Side-chain substitutions in a nanobody against a nucleotidyltransferase

The target was a nucleotidyltransferase from Ignavibacteriota.

Target sequence: MAEIPDNVKNIIEKLISKLEINQIRIDKAILFGSYAEGKYDEWSDIDLALVSKDFSGSRFYDNLKVLDAALDIDSGISPMTYLPDDFTPDNLFVRDILRKGIQIR

Starting nanobody, numbered sequentially along the chain: QVQLVESGGGLVQAGGTLKLSCAASGSISGIYFMAWYRQAPGKQRELVASITSDGITRYADSVKGRFTISKDNAENTLYLRMNSLKPEDTAVYYCKAHQLLSGRFYKYWGQGTQVTVSS

This is the structural model for those sequences.
């Protein structure tokens, strides 16, 4: 049960498109959490890791910028931003995302 | 970890005013986004208002001009002042917070507080 509902996939693609129009190229997009594990319900957020070399490197600023774009699309998206150098298995949280997540891009 | 506790809900007549509170406690460092969501029976959960750590606010079109979000940083409490309430505002109101702490992202929800607006 690792298949992603069509509406969730569409929401994620809309966010990626919006970011790329605004000069933020998305190197990886990985769905994780309850949707990736097939354990979601109507209360579940869409947990999304976004990796881009175009992020500023300030996670605070990058998270706020991406969240602002996401809320224009769907109020249930919970994006988390990373530079490529920060998205490695050395971080245990990232390791879990890499192990259990579903790569969209 | 962070706990969010909502209060201030209740029954009010149309045109009335309520002020919701959401007290944040625990390891609150690194909270960068807080919001009020609501869910009416049979409807999807919707964003009502949000505020960032740098003070930028967002409101749903249905509540603009009637609701005001604010945060008291000294008390770590998020507020929603709701004026000119309508029956369509009837819902359970939830507090949400996003946190970046020690290289990890966390999300927290409160348990909700009921708002009922009678016509």
């Amino acid at each position: 049960m690792a298949e992603i509902p069509d509406n969730v996939k569409n929401i994620i693609e809309k966010l990626i498109s919006k970011l790329e129009i605004n000069q933020i190229r998305i190197d990886k997009a990985i769905l994780f959490g309850s949707y990736a594990e097939g354990k979601y319900d109507e209360w579940s957020d869409i947990d999304l890791a976004l990796v881009s070399k175009d992020f500023s490197g300030s996670r605070f600023y990058d998270n706020l910028k991406v969240l602002d774009a996401a809320l224009d699309i769907d109020s249930g998206i919970s994006p988390m931003t990373y530079l490529p150098d920060d998205f490695t298995p050395d971080n245990l949280f990232v390791r879990d995302i890499l192990r259990k997540g579903i790569q969209i891009r | 970890q962070v706990q969010l506790v909502e209060s201030g809900g209740g029954l009010v007549q149309a045109g009335g005013t309520l002020k919701l509170s959401c007290a944040a406690s625990g390891s609150i460092s690194g909270i960068y986004f807080m919001a009020w969501y609501r869910q009416a029976p049979g409807k999807q959960r919707e964003l009502v208002a949000s505020i960032t750590s740098d003070g930028i606010t967002r409101y749903a079109d249905s509540v603009k001009g009637r609701f005001t979000i604010s945060k008291d940083n000294a008390e770590n409490t998020l507020y929603l002042r709701m004026n000119s309430l309508k029956p369509e505002d009837t819902a359970v109101y939830y507090c949400k917070a996003h946190q970046l702490l020690s290289g990890r992202f966390y999300k927290y929800w409160g348990q909700g507080t009921q708002v009922t607006v009678s016509s």

All structures and binding outcomes described here were computed, and none was measured.

The first variant was T52→I + K96→S. In the starting design, the first parent, the binder's T52 in CDR2 lay against target L64, and its K96 in CDR3 formed a salt bridge with target D45. The change greatly decreased predicted affinity, and the binder could no longer be placed reliably. Serine cannot replace lysine's charge, and isoleucine lacks threonine's hydroxyl, so either loss may have mattered.

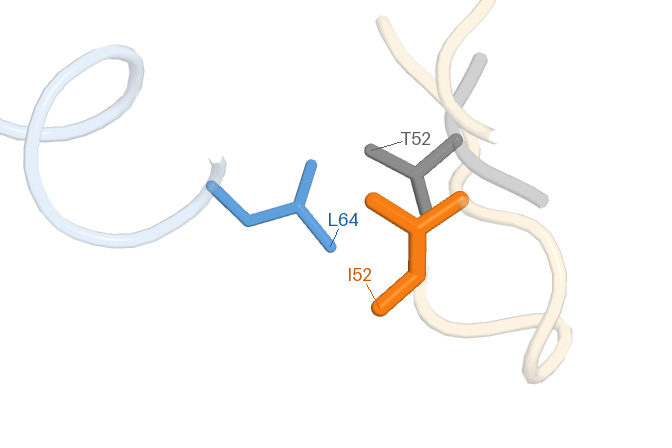
T52→I beside target L64, with the old side chain in gray, the new one in orange and the target in blue. In every panel, a dashed line is a polar contact in that particular model; the text follows the consensus of the predictions, so the two can differ.

In F105→Y + K107→R, both substitutions fell in CDR3. F105 had rested on target N63, M80 and Y82, while K107 touched S78 and paired with the target's acidic D45 and D47. The modelled interaction kept about the strength of the parent's. Tyrosine preserved the ring contacts and added hydrogen bonds to N63 and the backbone of T81, and arginine preserved both salt bridges. The added bonds brought no evident net gain, perhaps because polar groups must give up water to form them. The parent was retained.

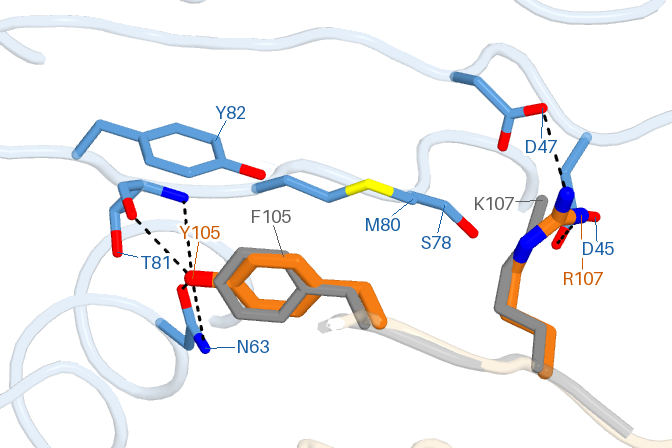
F105→Y + K107→R with target D45, D47, N63, M80, T81 and Y82.

K96→Y + F105→V replaced the lysine paired with target D45 and the ring lying on target N63, M80 and Y82. It rendered the binder far less potent in the prediction, with no dependable bound arrangement. A salt bridge was removed and a broad ring shortened to a small branched group, and the two effects could not be separated.

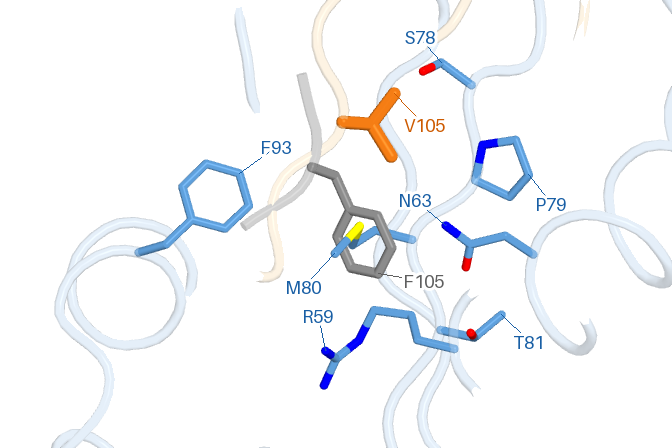
F105→V among target N63, P79, M80 and F93.

Y32→K + F105→M changed the same ring together with a CDR1 tyrosine that lay on the target helix at F60, N63 and L64. The computed verdict was severe impairment, and the binder's position became uncertain. Lysine was plausibly a poor partner for that largely nonpolar patch, although methionine's share in the result was unknown.

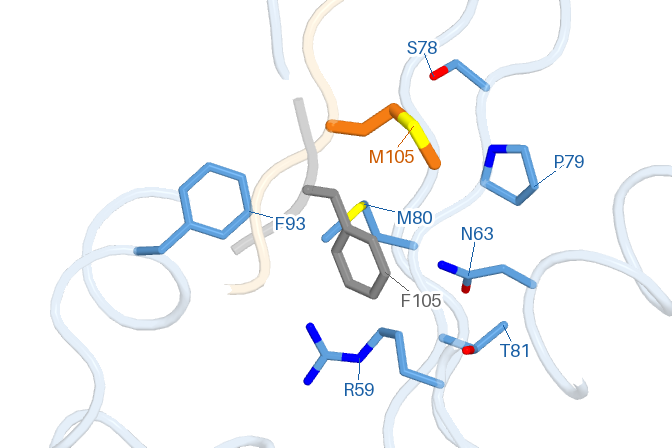
F105→M among target N63, P79, M80 and F93.

R58→A + F105→L paired another replacement of the ring over target M80 with the shortening of a CDR2 arginine. R58 had formed salt bridges with target D68 and D72, hydrogen-bonded to the D68 backbone and touched L71. The binder became much weaker in the model, and no convincing complex emerged. Alanine could make none of those polar bonds, and leucine offered less surface than phenylalanine.

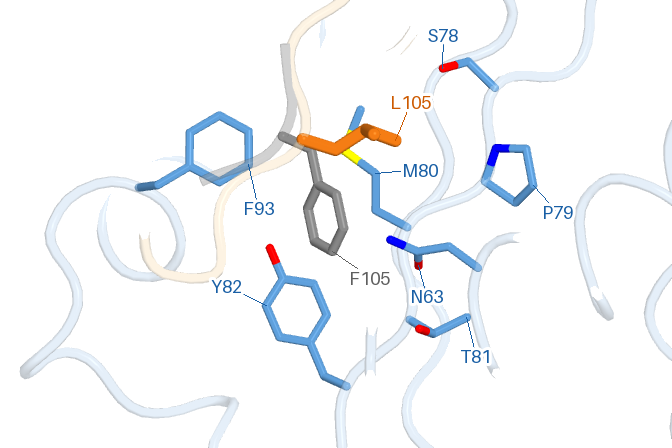
F105→L near target N63, M80 and Y82, with the variant laid onto the parent's pose.

R58→A + F105→M again removed the arginine paired with target D68 and D72, this time putting a flexible thioether in place of the ring on target N63, M80 and Y82. It was predicted to be a strongly affinity-reducing change, again without a trustworthy placement. This parent apparently depended on at least one of the two original side chains.

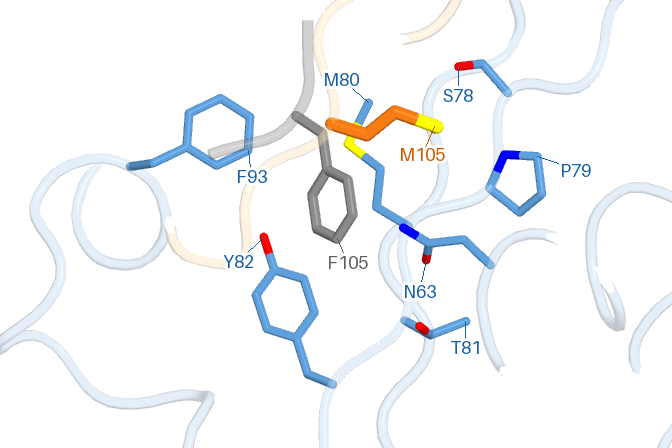
F105→M near target N63, M80 and Y82, with the variant laid onto the parent's pose.

H98→R + G103→I altered two CDR3 positions. H98 had contacted target L67, and G103 only grazed target R59 and N91. The change increased predicted affinity. R98 reached a target strand, hydrogen-bonding to the backbone of I77 and lying against S78. I103 met target R59, Y82, D86, N91 and V94, and its backbone bonded to Y82. Elsewhere, the binder's Y32 shifted from target L64 to L67, and its D54 came onto L64, close to the like charge of D68. Longer reach at 98 and added surface at 103 could both have helped. This variant became the parent.

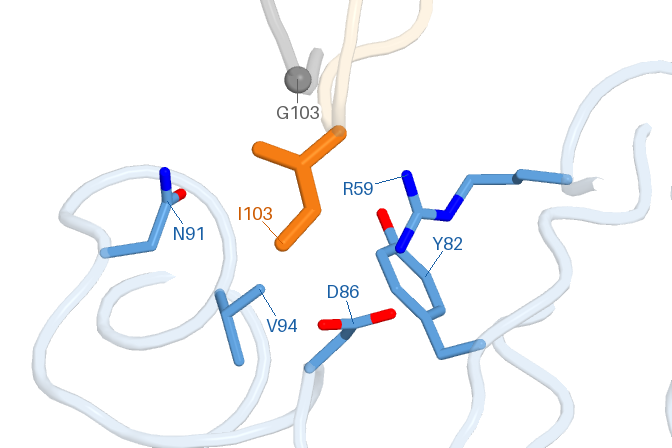
G103→I with target R59, Y82, D86, N91 and V94.

S50→Y + I103→V enlarged a CDR2 serine that had no steady contact and trimmed the isoleucine lying among target R59, Y82, D86, N91 and V94. The modelled interaction lost strength against the parent. Y50 reached target L71, but the binder's R58 lost its contact there and its bond to the D68 backbone, while valine no longer reached D86 or V94. Crowding by the ring, reduced packing at 103, or both may have been responsible.

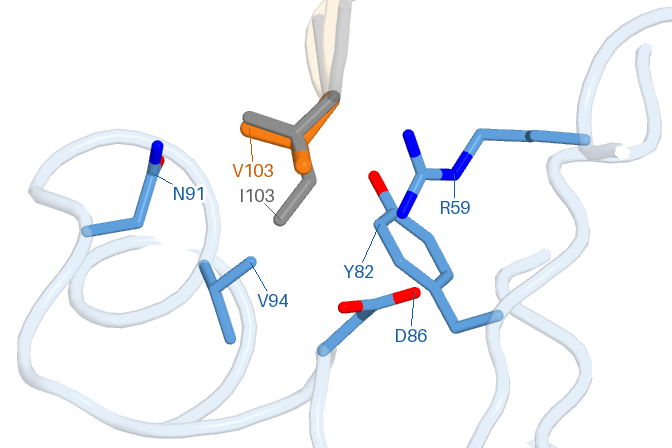
I103→V with target R59, Y82, D86, N91 and V94.

K107→R was then tried alone, at the lysine bridging target D45 and D47. It left the binder neither clearly more nor less potent by prediction. Arginine kept both salt bridges and lay against D45, and the binder's R98 gained a bond to the backbone of target S75. In this setting either cation appeared to serve, and the parent kept its lysine.

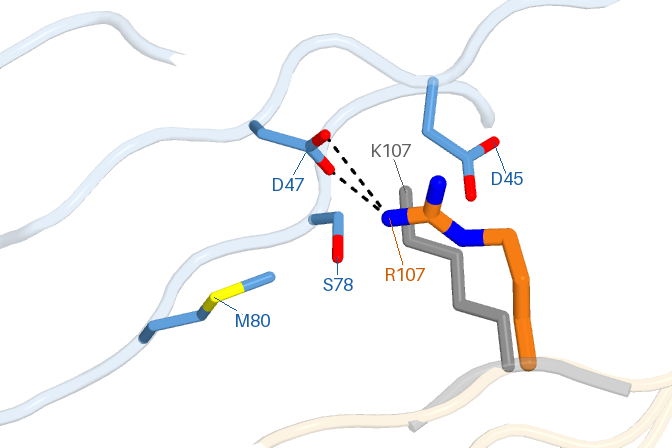
K107→R with target D45, D47, S78 and M80.

I31→V + Y32→R changed neighbouring CDR1 residues. I31 had only brushed target F60, whereas Y32 lay on both F60 and L67. The predicted verdict was a large impairment, with no well-defined complex. As with the earlier lysine, a cation had replaced a ring facing nonpolar residues. That was the likelier cause, although neither substitution at 32 was tested alone.

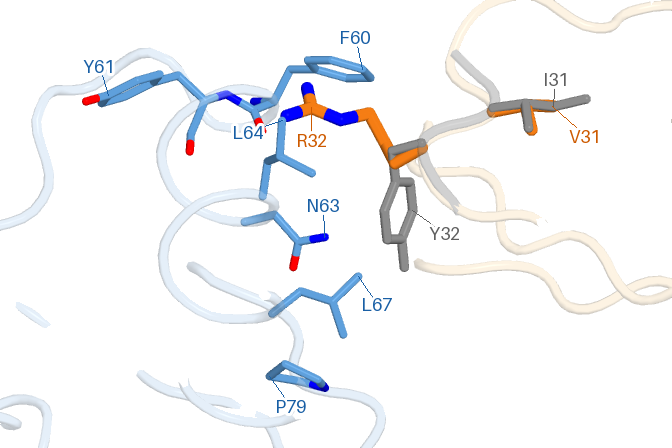
I31→V + Y32→R near target F60, N63, L64 and L67, with the variant laid onto the parent's pose.

I103→R put a long cation in place of the isoleucine contacting target R59, Y82, D86, N91 and V94. The nanobody became a weaker binder in the model. Arginine kept only the N91 contact and sat near the positive charge of R59, and the binder's S102 lost its backbone hydrogen bond to R59. Lost packing, compounded by repulsion, probably accounted for the decline.

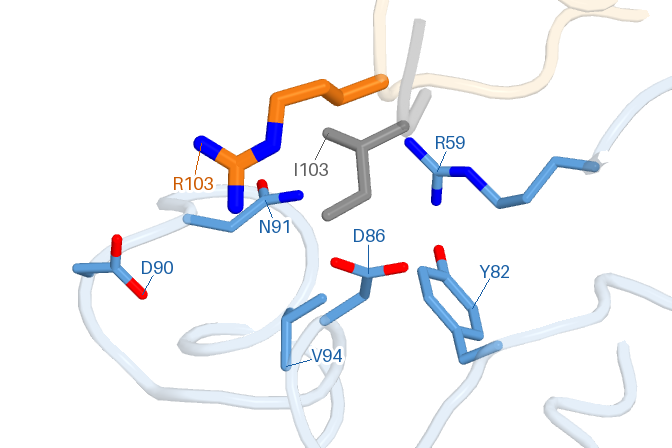
I103→R with target R59, Y82, D86 and N91.

R104→W replaced a CDR3 arginine that leaned on target F93. It was computed to be an affinity-enhancing change. Tryptophan covered both L92 and F93, and the binder's T52 gained a hydrogen bond to target D68, although I103 lost its contacts with R59 and Y82. The broad indole probably suited these two hydrophobic helix residues better than a charged chain did. W104 was carried into the new parent.

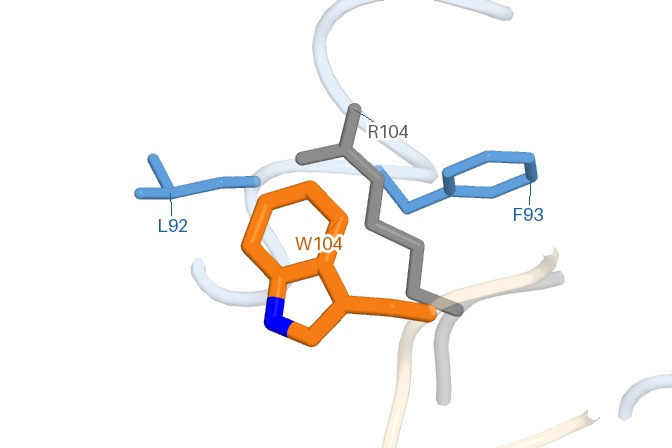
R104→W against target L92 and F93.

I103→D + W104→Y changed the isoleucine, now resting only on target N91, and the tryptophan spanning target L92 and F93. The change decreased predicted affinity. D103 formed a salt bridge with target R59, but the smaller Y104 reached only F93. The new ion pair apparently did not repay the lost nonpolar surface and the cost of taking a carboxylate out of water.

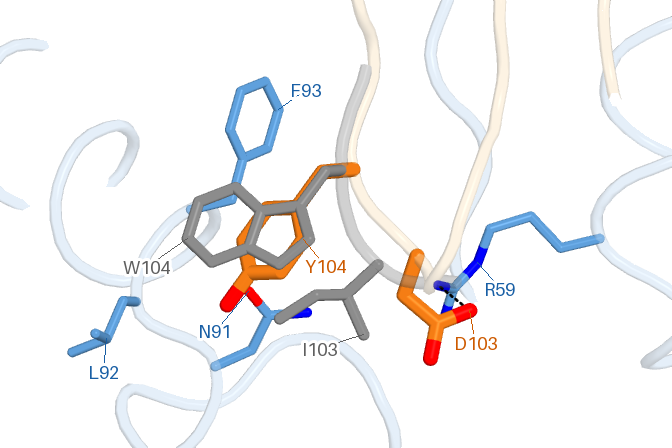
I103→D + W104→Y with target R59, N91, L92 and F93.

S53→E + D54→S moved a negative charge one place along CDR2. S53 had scarcely met target F60 and L64, and D54 lay on L64 near the acidic D68. The modelled interaction lost much of the parent's strength. E53 settled against F60 and L64, S54 made little contact, and the binder's T52 came off L64. Any relief of repulsion from D68 may have been outweighed by placing a carboxylate against hydrophobic side chains.

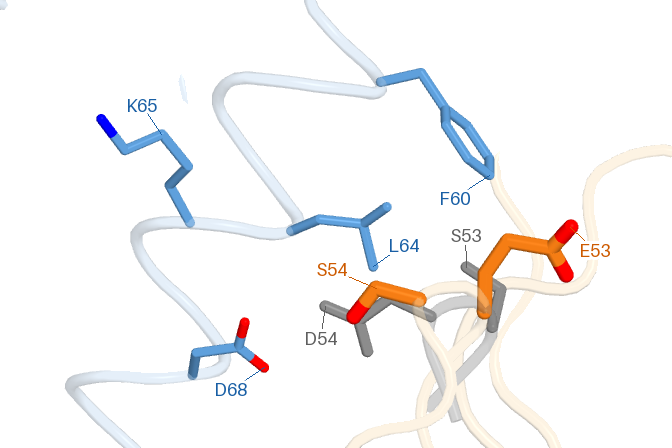
S53→E + D54→S with target F60, L64, K65 and D68.

T52→R + F105→K introduced two cations. T52 had touched target L64 and hydrogen-bonded to D68, and F105 lay on target N63, M80 and F93. The pair rendered the binder far less potent in the prediction. R52 touched L64 and bonded to its backbone. K105 bonded to S78 and the P79 backbone and still touched M80, but lost N63 and F93. Neither formed a salt bridge, so hydrogen bonds probably compensated poorly for bringing two charges into mostly nonpolar surroundings.

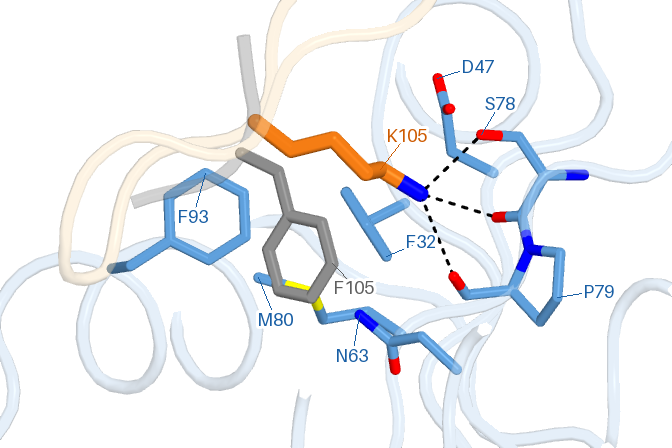
F105→K among target N63, S78, P79, M80 and F93.

R98→L + F105→Y altered the ring on target N63, M80 and F93 and an arginine that, in this parent, paired with target D45 as well as contacting I77 and S78. The computed verdict was impairment. L98 merely skimmed target L67, Y105 kept M80 and F93, and the binder's T52 lost its bond to D68. Since tyrosine at 105 had been tolerated earlier, the loss of arginine's polar contacts was the likelier cause.

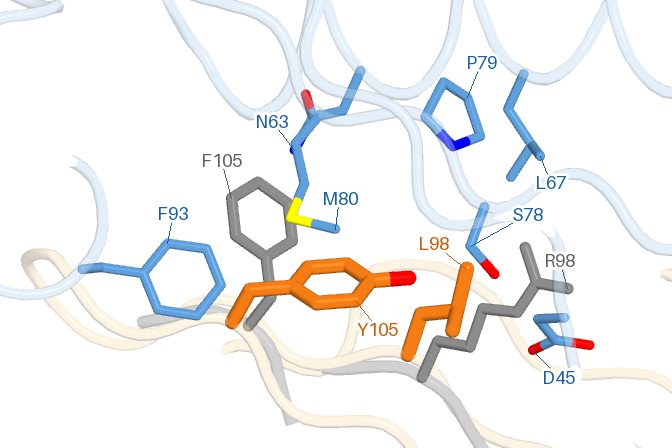
R98→L + F105→Y with target D45, L67, S78, M80 and F93.

R58→A + F105→M was then applied to the parent carrying R98, I103 and W104. Here R58 paired with target D68 and D72 and touched L71, and F105 lay on target N63, M80 and F93. The nanobody was predicted to become a tighter binder. A58 kept L71, and M105 kept M80 and F93. The binder's T52 gained target L67 and L71, and its S50 bonded to target S75, while its F33 left L71. Removing the long arginine may have let CDR2 settle closer to the helix, though neither substitution was isolated. The same pair had badly weakened predicted binding in the starting design, so the remodelled CDR3 had presumably made it affordable. This variant became the parent.

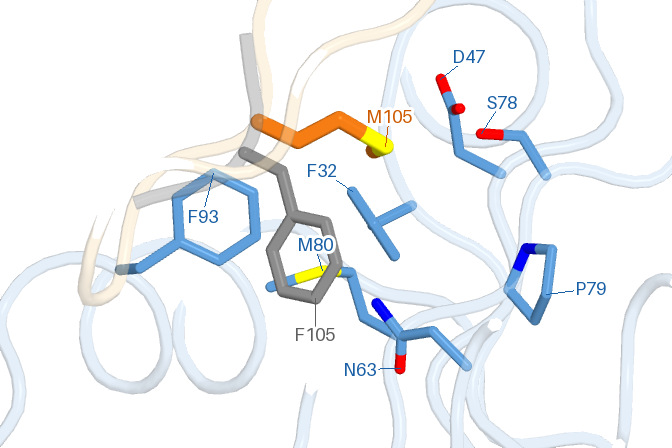
F105→M among target N63, S78, M80 and F93.

K107→R was made in this parent, where the lysine still paired with target D45 and D47. It was a strongly affinity-reducing change in the model, leaving no reliable placement. The contacts did not explain why a previously neutral exchange was now so costly.

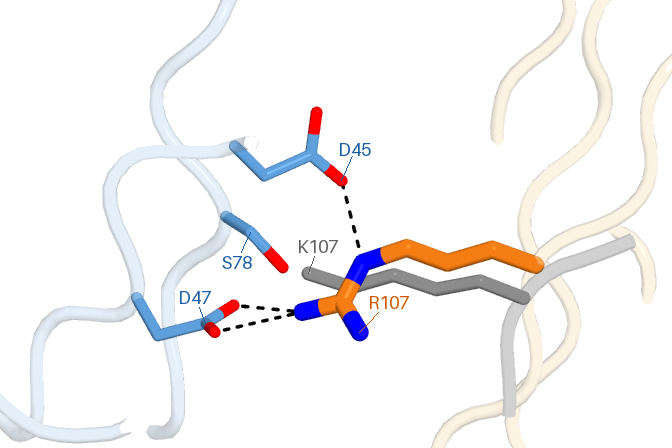
K107→R with target D45, D47 and S78.

D54→N + K107→R combined that exchange at target D45 and D47 with neutralization of the aspartate lying on target L64 near D68. The change sharply decreased predicted affinity, and the bound orientation was again unresolved. Because K107→R alone had done the same, little could be concluded about asparagine, except that it provided no rescue.

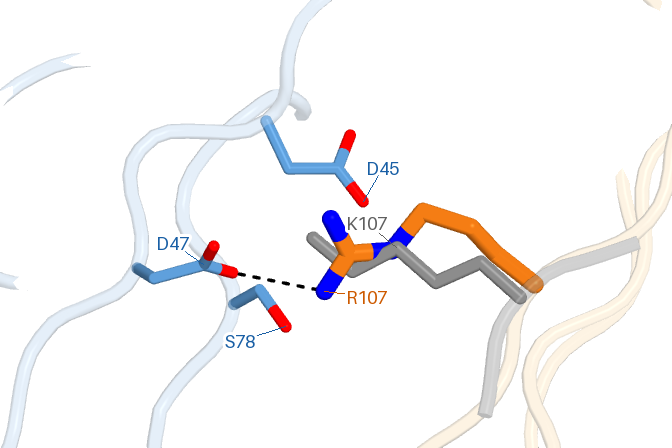
K107→R near target D45, D47 and S78.

The best design overall therefore carried R58→A + H98→R + G103→I + R104→W + F105→M. It was predicted to bind far better than the starting nanobody, through a confidently modelled interface.

Final sequence: QVQLVESGGGLVQAGGTLKLSCAASGSISGIYFMAWYRQAPGKQRELVASITSDGITAYADSVKGRFTISKDNAENTLYLRMNSLKPEDTAVYYCKARQLLSIWMYKYWGQGTQVTVSS

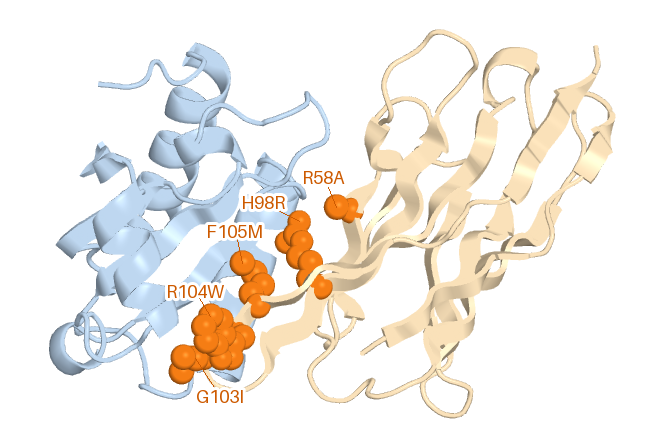
The final complex, with the target in pale blue, the binder in pale orange and the side chains that differ from the start as orange spheres.

Taken together, the predictions favored positive charge at the target's acidic D45 and D47, supplied by the binder's K96, R98 and K107. Arginine at 98 also reached the target backbone at S75 and I77, while lysine was the safer choice at 107. The rest of CDR3 was best kept largely nonpolar, with isoleucine at 103 beside target N91, tryptophan at 104 across L92 and F93, and methionine at 105 on M80 and F93. Along the target helix from F60 to L71, the favored binder residues were aromatic at 32 and 33 and compact at 50, 52 and 58, with the hydroxyls of S50 and T52 bonding to target S75 and D68. Framework residues completed the interface around target W43.

The predictions disfavored variants that put charge at binder positions 32, 52, 53, 103 or 105, or that removed it from 96 or 98, although most of that evidence came from paired substitutions. Extra hydrogen bonds or salt bridges were no guarantee of better predicted binding, especially when nonpolar contact was given up. The small residue at 58 and the methionine at 105 were favored only after CDR3 had been remodelled, so even a familiar substitution needed to be judged afresh in each parent.